The starting design is an 86-residue minibinder that lays its first and third helices against the hydrogenase maturation factor HypC.

Target sequence: MCLAVPAKILSLNGSYACAETMGIRQKINIQLLDSPVIGDHILIHAGFAIEKIDATDYAFLNQTWSEMTEGIENDDTKSS

Starting binder: SNPSAEKRVSFAIIRIMWEILEGALIVLKKTDSKKEKLRAIEESRRELKELKREVKDKGLASPRVMRMFAIVERIANRIHRKVRAQ

In silico complex, binder last:
């Protein structure tokens, strides 16, 4: 399942950037961003940086993704 | 009410939103044609609008689902503007 992944821009090189998610670095296409800078928090989807995000959207996305993963694998055994 | 079923439906809707956007991004990656890119992102925007309408009509428009629509539509709209300006 490929969902949008929050990341932070560490460096810029032309049409691409190096971005980091939870200590893991990847090269991504930044041509869809307006005025990207080092330190920007972004979403990665399908090999693109698709949006700059703020801290509240970052938290919301992470919370949602966490619940989606938990709901599949660790469904709360009943508090009922 | 069944909170587990509500969560599963909400998450399915959210997956569909991101899959719709991914469809456009795949085209943007494969071609240099402005016309093809524009058609792909316009189609995704249309599909998102239709999904949002259906979700509201079925009473499935939870705050989480609607906030996710806002994020995905904002991204799709910005990408549309960027492709159009090429």
């Amino acid at each position: 399942m490929c969902l949008a992944v929050p990341a932070k821009i560490l460096s810029l090189n032309g049409s691409y950037a190096c971005a980091e998610t939870m200590g893991i670095r990847q090269k991504i296409n930044i041509q869809l961003l307006d005025s990207p800078v080092i330190g920007d928090h972004i979403l990665i989807h399908a090999g693109f940086a698709i949006e700059k995000i703020d801290a509240t959207d970052y938290a919301f996305l992470n919370q949602t993704w966490s619940e989606m993963t938990e709901g599949i694998e660790n469904d709360d055994t009943k508090s009922s | 009410s069944n909170p587990s079923a509500e969560k599963r439906v909400s998450f399915a809707i959210i997956r569909i939103m991101w899959e719709i956007l991914e469809g456009a991004l795949i085209v943007l990656k494969k071609t240099d044609s402005k016309k093809e890119k524009l058609r792909a992102i316009e189609e995704s925007r249309r599909e998102l609008k239709e999904l949002k309408r259906e979700v509201k009509d079925k009473g499935l428009a939870s705050p989480r689902v609607m906030r996710m629509f806002a994020i995905v539509e904002r991204i799709a709209n910005r990408i549309h503007r960027k492709v159009r300006a090429q």

Binder helix 1 presents a largely hydrophobic face, including F11, W18, L25 and L28. Helix 3 mixes nonpolar residues with arginines and a lysine that meet acidic groups on the target. All structures here are predicted, and changes in binding are computed from them rather than measured. Each variant is built on, and compared with, the best design so far, called the template.

We begin with F11K+R74W. Binder F11 rests against target E67 and M68, and R74 forms salt bridges with target E51 and D57. Computationally, this variant binds far less favorably than the template. It has no reliable placement on the target, perhaps because it both charges a nonpolar contact and removes a charged partner for the acids.

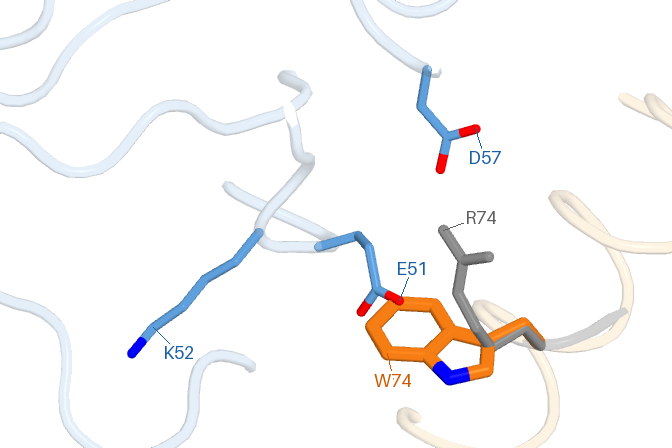
R74W near target E51, K52 and D57, with the variant laid onto the template's pose, the old side chain in gray, the new one in orange and target residues in blue. Throughout, dashed lines are the polar contacts of just the one model drawn; the description keeps to bonds found in a majority of the models.

In F11D+I14F+I75L, binder F11 changes along with I14, which touches target W65, and I75, which touches target I50 and E51. With these substitutions applied, binding is presumably much reduced. The model settles on no dependable complex. An aspartate near target E67 may be repelled, though the other substitutions could also contribute.

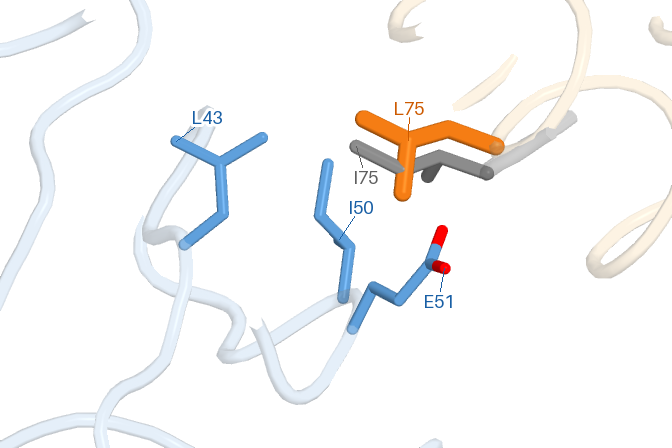
I75L beside target L43, I50 and E51.

Next comes R15K+K29L. Binder R15 lies against target M1 and M68, while K29 touches target F48 and hydrogen-bonds to the backbone of A46. In silico, affinity declines relative to the template. K15 keeps only target M68 and L29 only F48, and binder L25 and L28 lose contacts too. Leucine's side chain cannot donate the hydrogen bond, which may help seat this end of the helix.

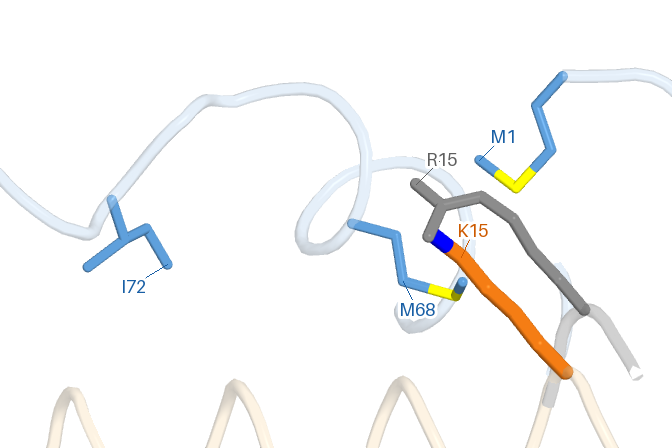
R15K with target M1, M68 and I72.

W18F+L25V alters the middle of helix 1. Binder W18 meets target L3, A4 and W65 and has a backbone hydrogen bond with H45; binder L25 sits among target H45, A46, F48 and I50. Modeling suggests a large loss of affinity. F18 retains only target A4 and W65, V25 merely grazes the surface, and binder R15 disengages. The smaller side chains probably leave this region underfilled.

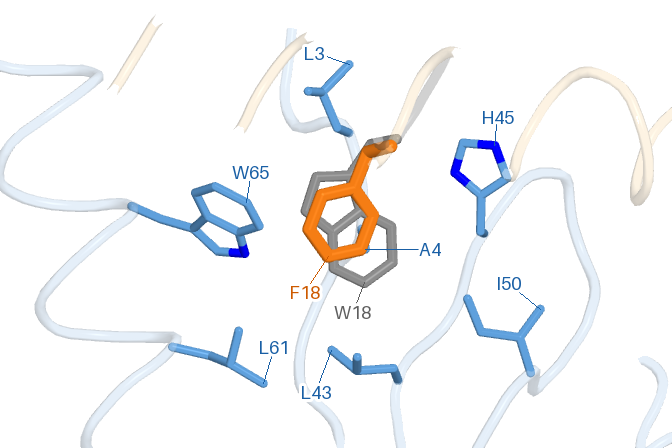
W18F among target L3, A4, L43, H45, I50, L61 and W65.

R15Q+K29L+K82Q revisits binder R15 and K29 and adds K82, which touches target L32, hydrogen-bonds to the L33 backbone and pairs with D34. This variant is predicted to bind less avidly than the template. Q15 shifts to target L3, L29 keeps F48, and Q82 bonds to the L32 backbone without a salt bridge. Both variants carrying K29L fall behind, but neither isolates it.

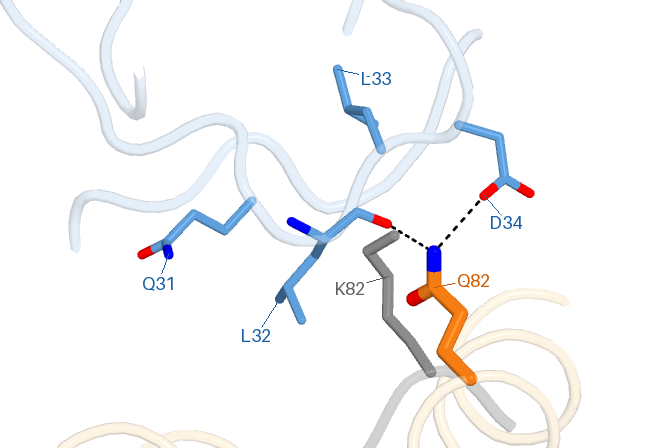
K82Q beside target Q31, L32, L33 and D34.

F11V+E22V replaces the binder's ring on target E67 and M68 and its glutamate against target H45. The computed binding is far poorer than the template's, and no trustworthy pose emerges. Valine is short and favors helices only weakly, so both reach and helix stability may suffer.

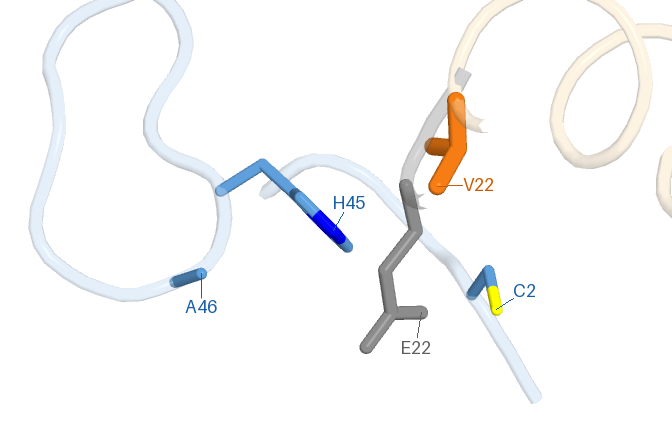
E22V near target C2, H45 and A46.

In G23P+K35E+R64M, binder G23 and K35 have no lasting target contact, whereas R64 leans on target F60 and pairs with E67. With these substitutions, binding is expected to weaken. M64 only brushes those partners, and P23 and E35 stay off the interface. Binder W18 loses its hydrogen bond and L25 some packing, possibly because proline distorts helix 1 between them.

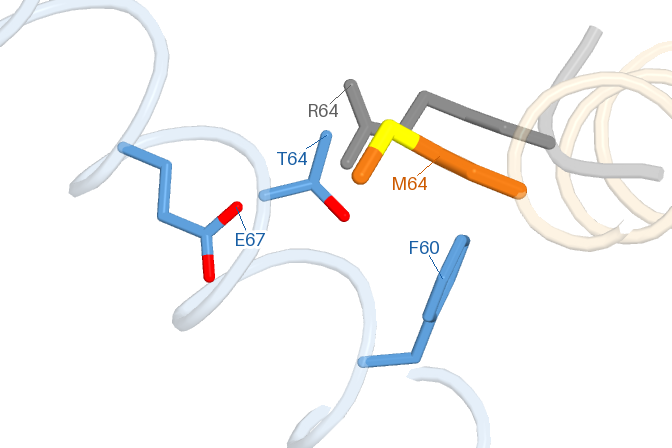
R64M with target F60, T64 and E67.

Now take L21A+E22T+I71N. Binder L21 and E22 both contact target H45, and I71 lies on target D57 and F60. In silico, affinity falls steeply. The binding arrangement is too uncertain to read, but reduced nonpolar surface on both helices is a plausible cause.

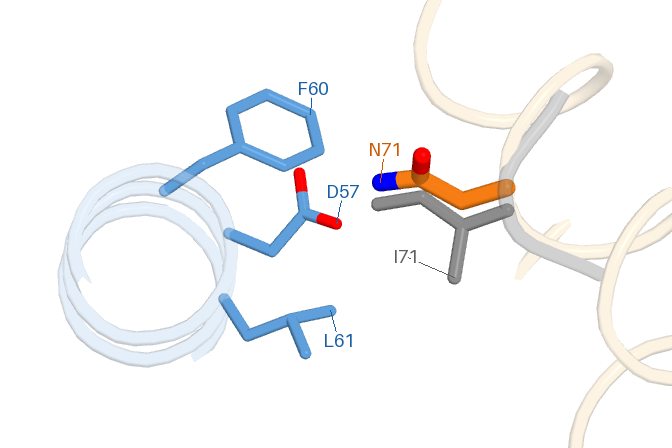
I71N near target D57, F60 and L61, with the variant laid onto the template's pose.

R64Q+I75S changes the binder's arginine beside target F60 and E67 and its isoleucine on target I50 and E51. Modeling suggests that the binder gains affinity, and this variant becomes the template. Q64 keeps target F60 and hydrogen-bonds to T64 and E67; S75 keeps target I50 and hydrogen-bonds to E51. Binder I71 and I79 gain packing on target L61 and I50 respectively, and binder R78 moves its salt bridge from target E51 to D34. Smaller polar side chains may let helix 3 settle more snugly, though neither can be credited alone.

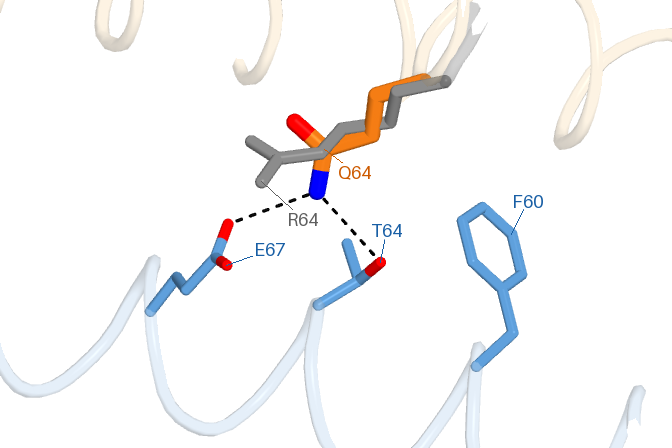
R64Q with target F60, T64 and E67.

Consider R67Q+K82V. Binder R67 bonds to the backbone of target T56, pairs with D57 and touches F60, while binder K82 engages target L32 and D34. The variant is predicted to bind about as well as the template, which stays in place. Q67 keeps only target F60, and V82 only L32. The polar contacts therefore seem dispensable here, perhaps because exposed charges are nearly as well served by water.

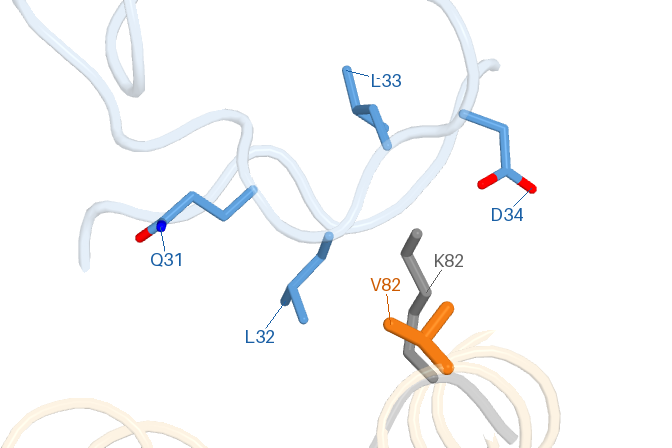
K82V beside target Q31, L32, L33 and D34.

L28F+R67F replaces the same arginine together with binder L28, which contacts target L32 and F48. Computationally, this binder compares unfavorably with the template. F28 keeps those partners and F67 keeps only target F60, while binder L25 and S75 lose their packing against target I50. The rigid rings may push the helices out of position.

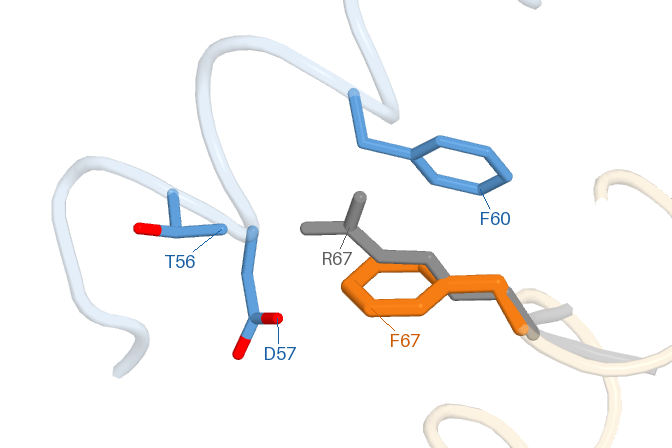
R67F with target T56, D57 and F60.

S10D+K37R+E73L changes a residue in each binder helix, none in sustained contact with the target. With these substitutions applied, predicted binding is enhanced, and all three pass into the template. The new side chains make no lasting target contact either, so direct contacts do not explain the gain.

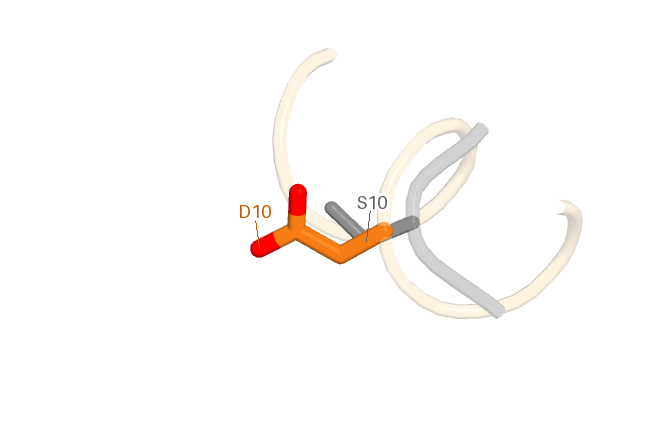
S10D, with no target residue near enough to be drawn.

R67N+R78E alters binder R67, the partner of target D57, and R78, which bonds to the backbone of target L32, pairs with D34 and touches E51. In silico, affinity declines sharply. N67 keeps only target F60, and E78 sits close to the like charge of target D34, although binder R81 now pairs with that aspartate. Since an earlier variant tolerates losing R67's polar contacts, position 78 is the likelier cause.

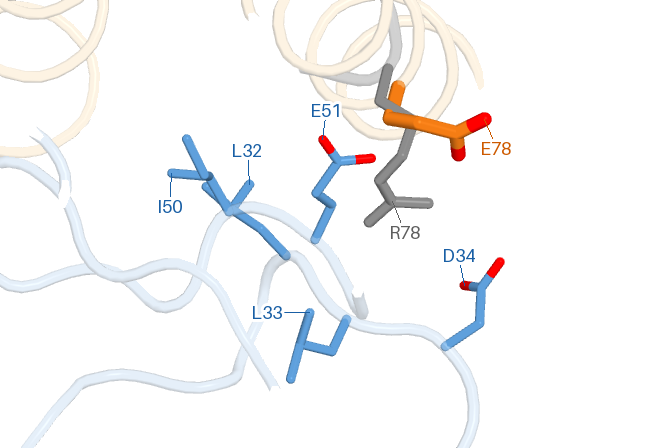
R78E among target L32, L33, D34, I50 and E51.

I14Y+R78K changes R78 again, along with binder I14, which by now only skims target L3, T64 and M68. Modeling suggests that much affinity is lost. Y14 rests on target L3 and T64, while K78 pairs with target E51 and gives up L32 and D34. Binder W18, L21 and L25 also lose contacts. Lysine may lack arginine's reach and hydrogen-bonding geometry, or tyrosine may displace helix 1.

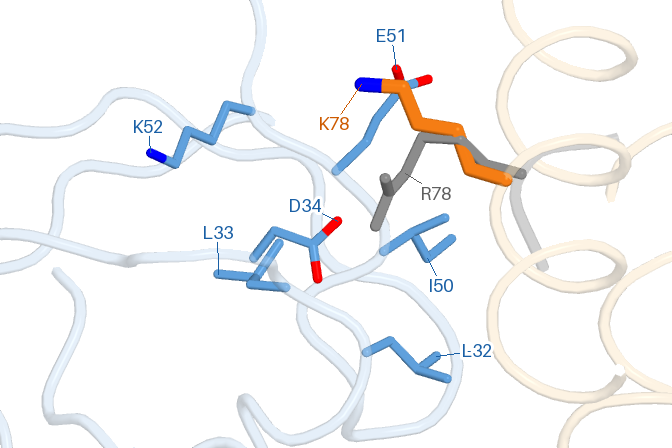
R78K among target L32, L33, D34, I50, E51 and K52.

In S4Q+K29F+R78F, binder S4 is off the interface, while K29 and R78 bond to the target backbone at A46 and L32. This variant is expected to bind far less avidly than the template. Q4 stays clear, F29 touches target F48, and F78 lies on target L32, L33 and I50. Aromatic packing apparently cannot replace the hydrogen bonds and the salt bridge to target D34.

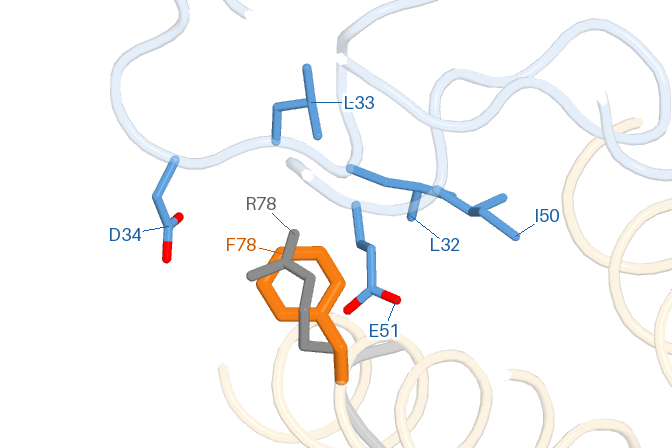
R78F among target L32, L33, D34, I50 and E51.

L21H+R67I replaces the binder's leucine on target H45 and its arginine at target T56, D57 and F60. Computed binding is far less favorable, and the binder cannot be placed with any certainty. Histidine may be too polar for the leucine's site, or branched isoleucine may fit poorly at position 67.

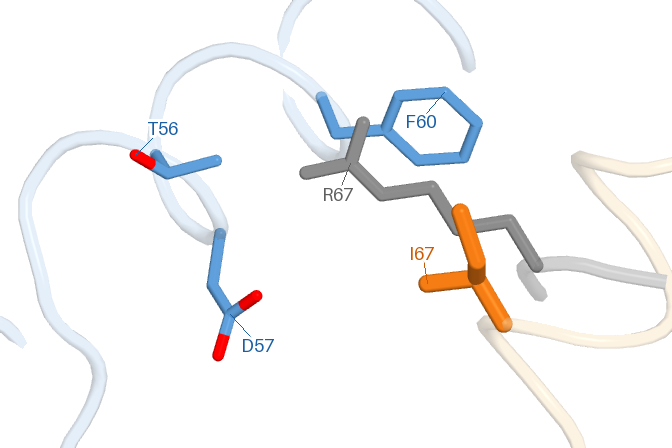
R67I with target T56, D57 and F60.

F11L+R67Q+K82E changes the binder's contacts with target E67 and M68, with T56, D57 and F60, and with L32 and D34, respectively. With these applied, predicted binding is greatly reduced. L11 keeps the ring's partners, Q67 retains only target F60, and E82 only L32. Because R67Q+K82V is tolerated in an earlier template, suspicion falls on the negative charge near target D34 or the smaller side chain at position 11.

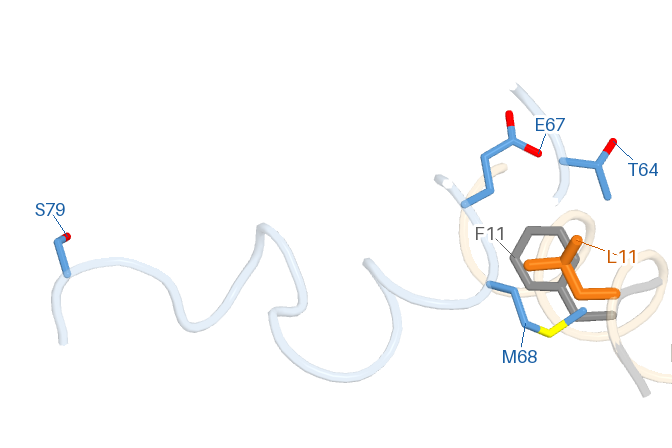
F11L near target T64, E67, M68 and S79.

The best design overall carries S10D+K37R+R64Q+E73L+I75S. It is predicted to bind far better than the starting design, with a confidently modeled interface.

Final binder: SNPSAEKRVDFAIIRIMWEILEGALIVLKKTDSKKERLRAIEESRRELKELKREVKDKGLASPQVMRMFAIVLRSANRIHRKVRAQ

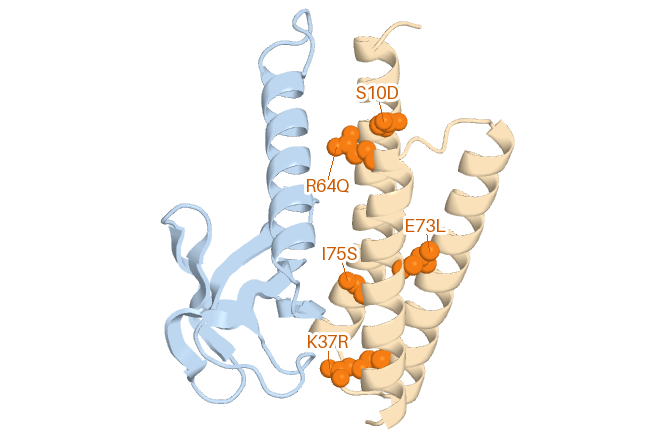
The final complex, with the target in pale blue, the binder in pale orange and the side chains that differ from the start as orange spheres.

On binder helix 1, the predictions favor substantial nonpolar side chains: F11 against target M68, and W18, L21, L25 and L28 across the patch around target H45, F48 and I50, with K29 bonding to the target backbone at A46. On helix 3, they favor binder M68 and I71 over target F60 and L61, and the neutral hydrogen-bonding pair Q64 and S75. They also favor arginines at 74 and 78, facing target E51, D57 and D34. The charges at binder 67 and 82 appear optional, and D10, R37 and L73 help as a group for reasons the contacts do not reveal.

The predictions disfavor variants that shrink the hydrophobic face of helix 1, put proline within it, replace binder F11, K29 or R78, or bring acidic side chains toward target D34. Every variant combines substitutions, so each of these preferences for a single position remains an inference.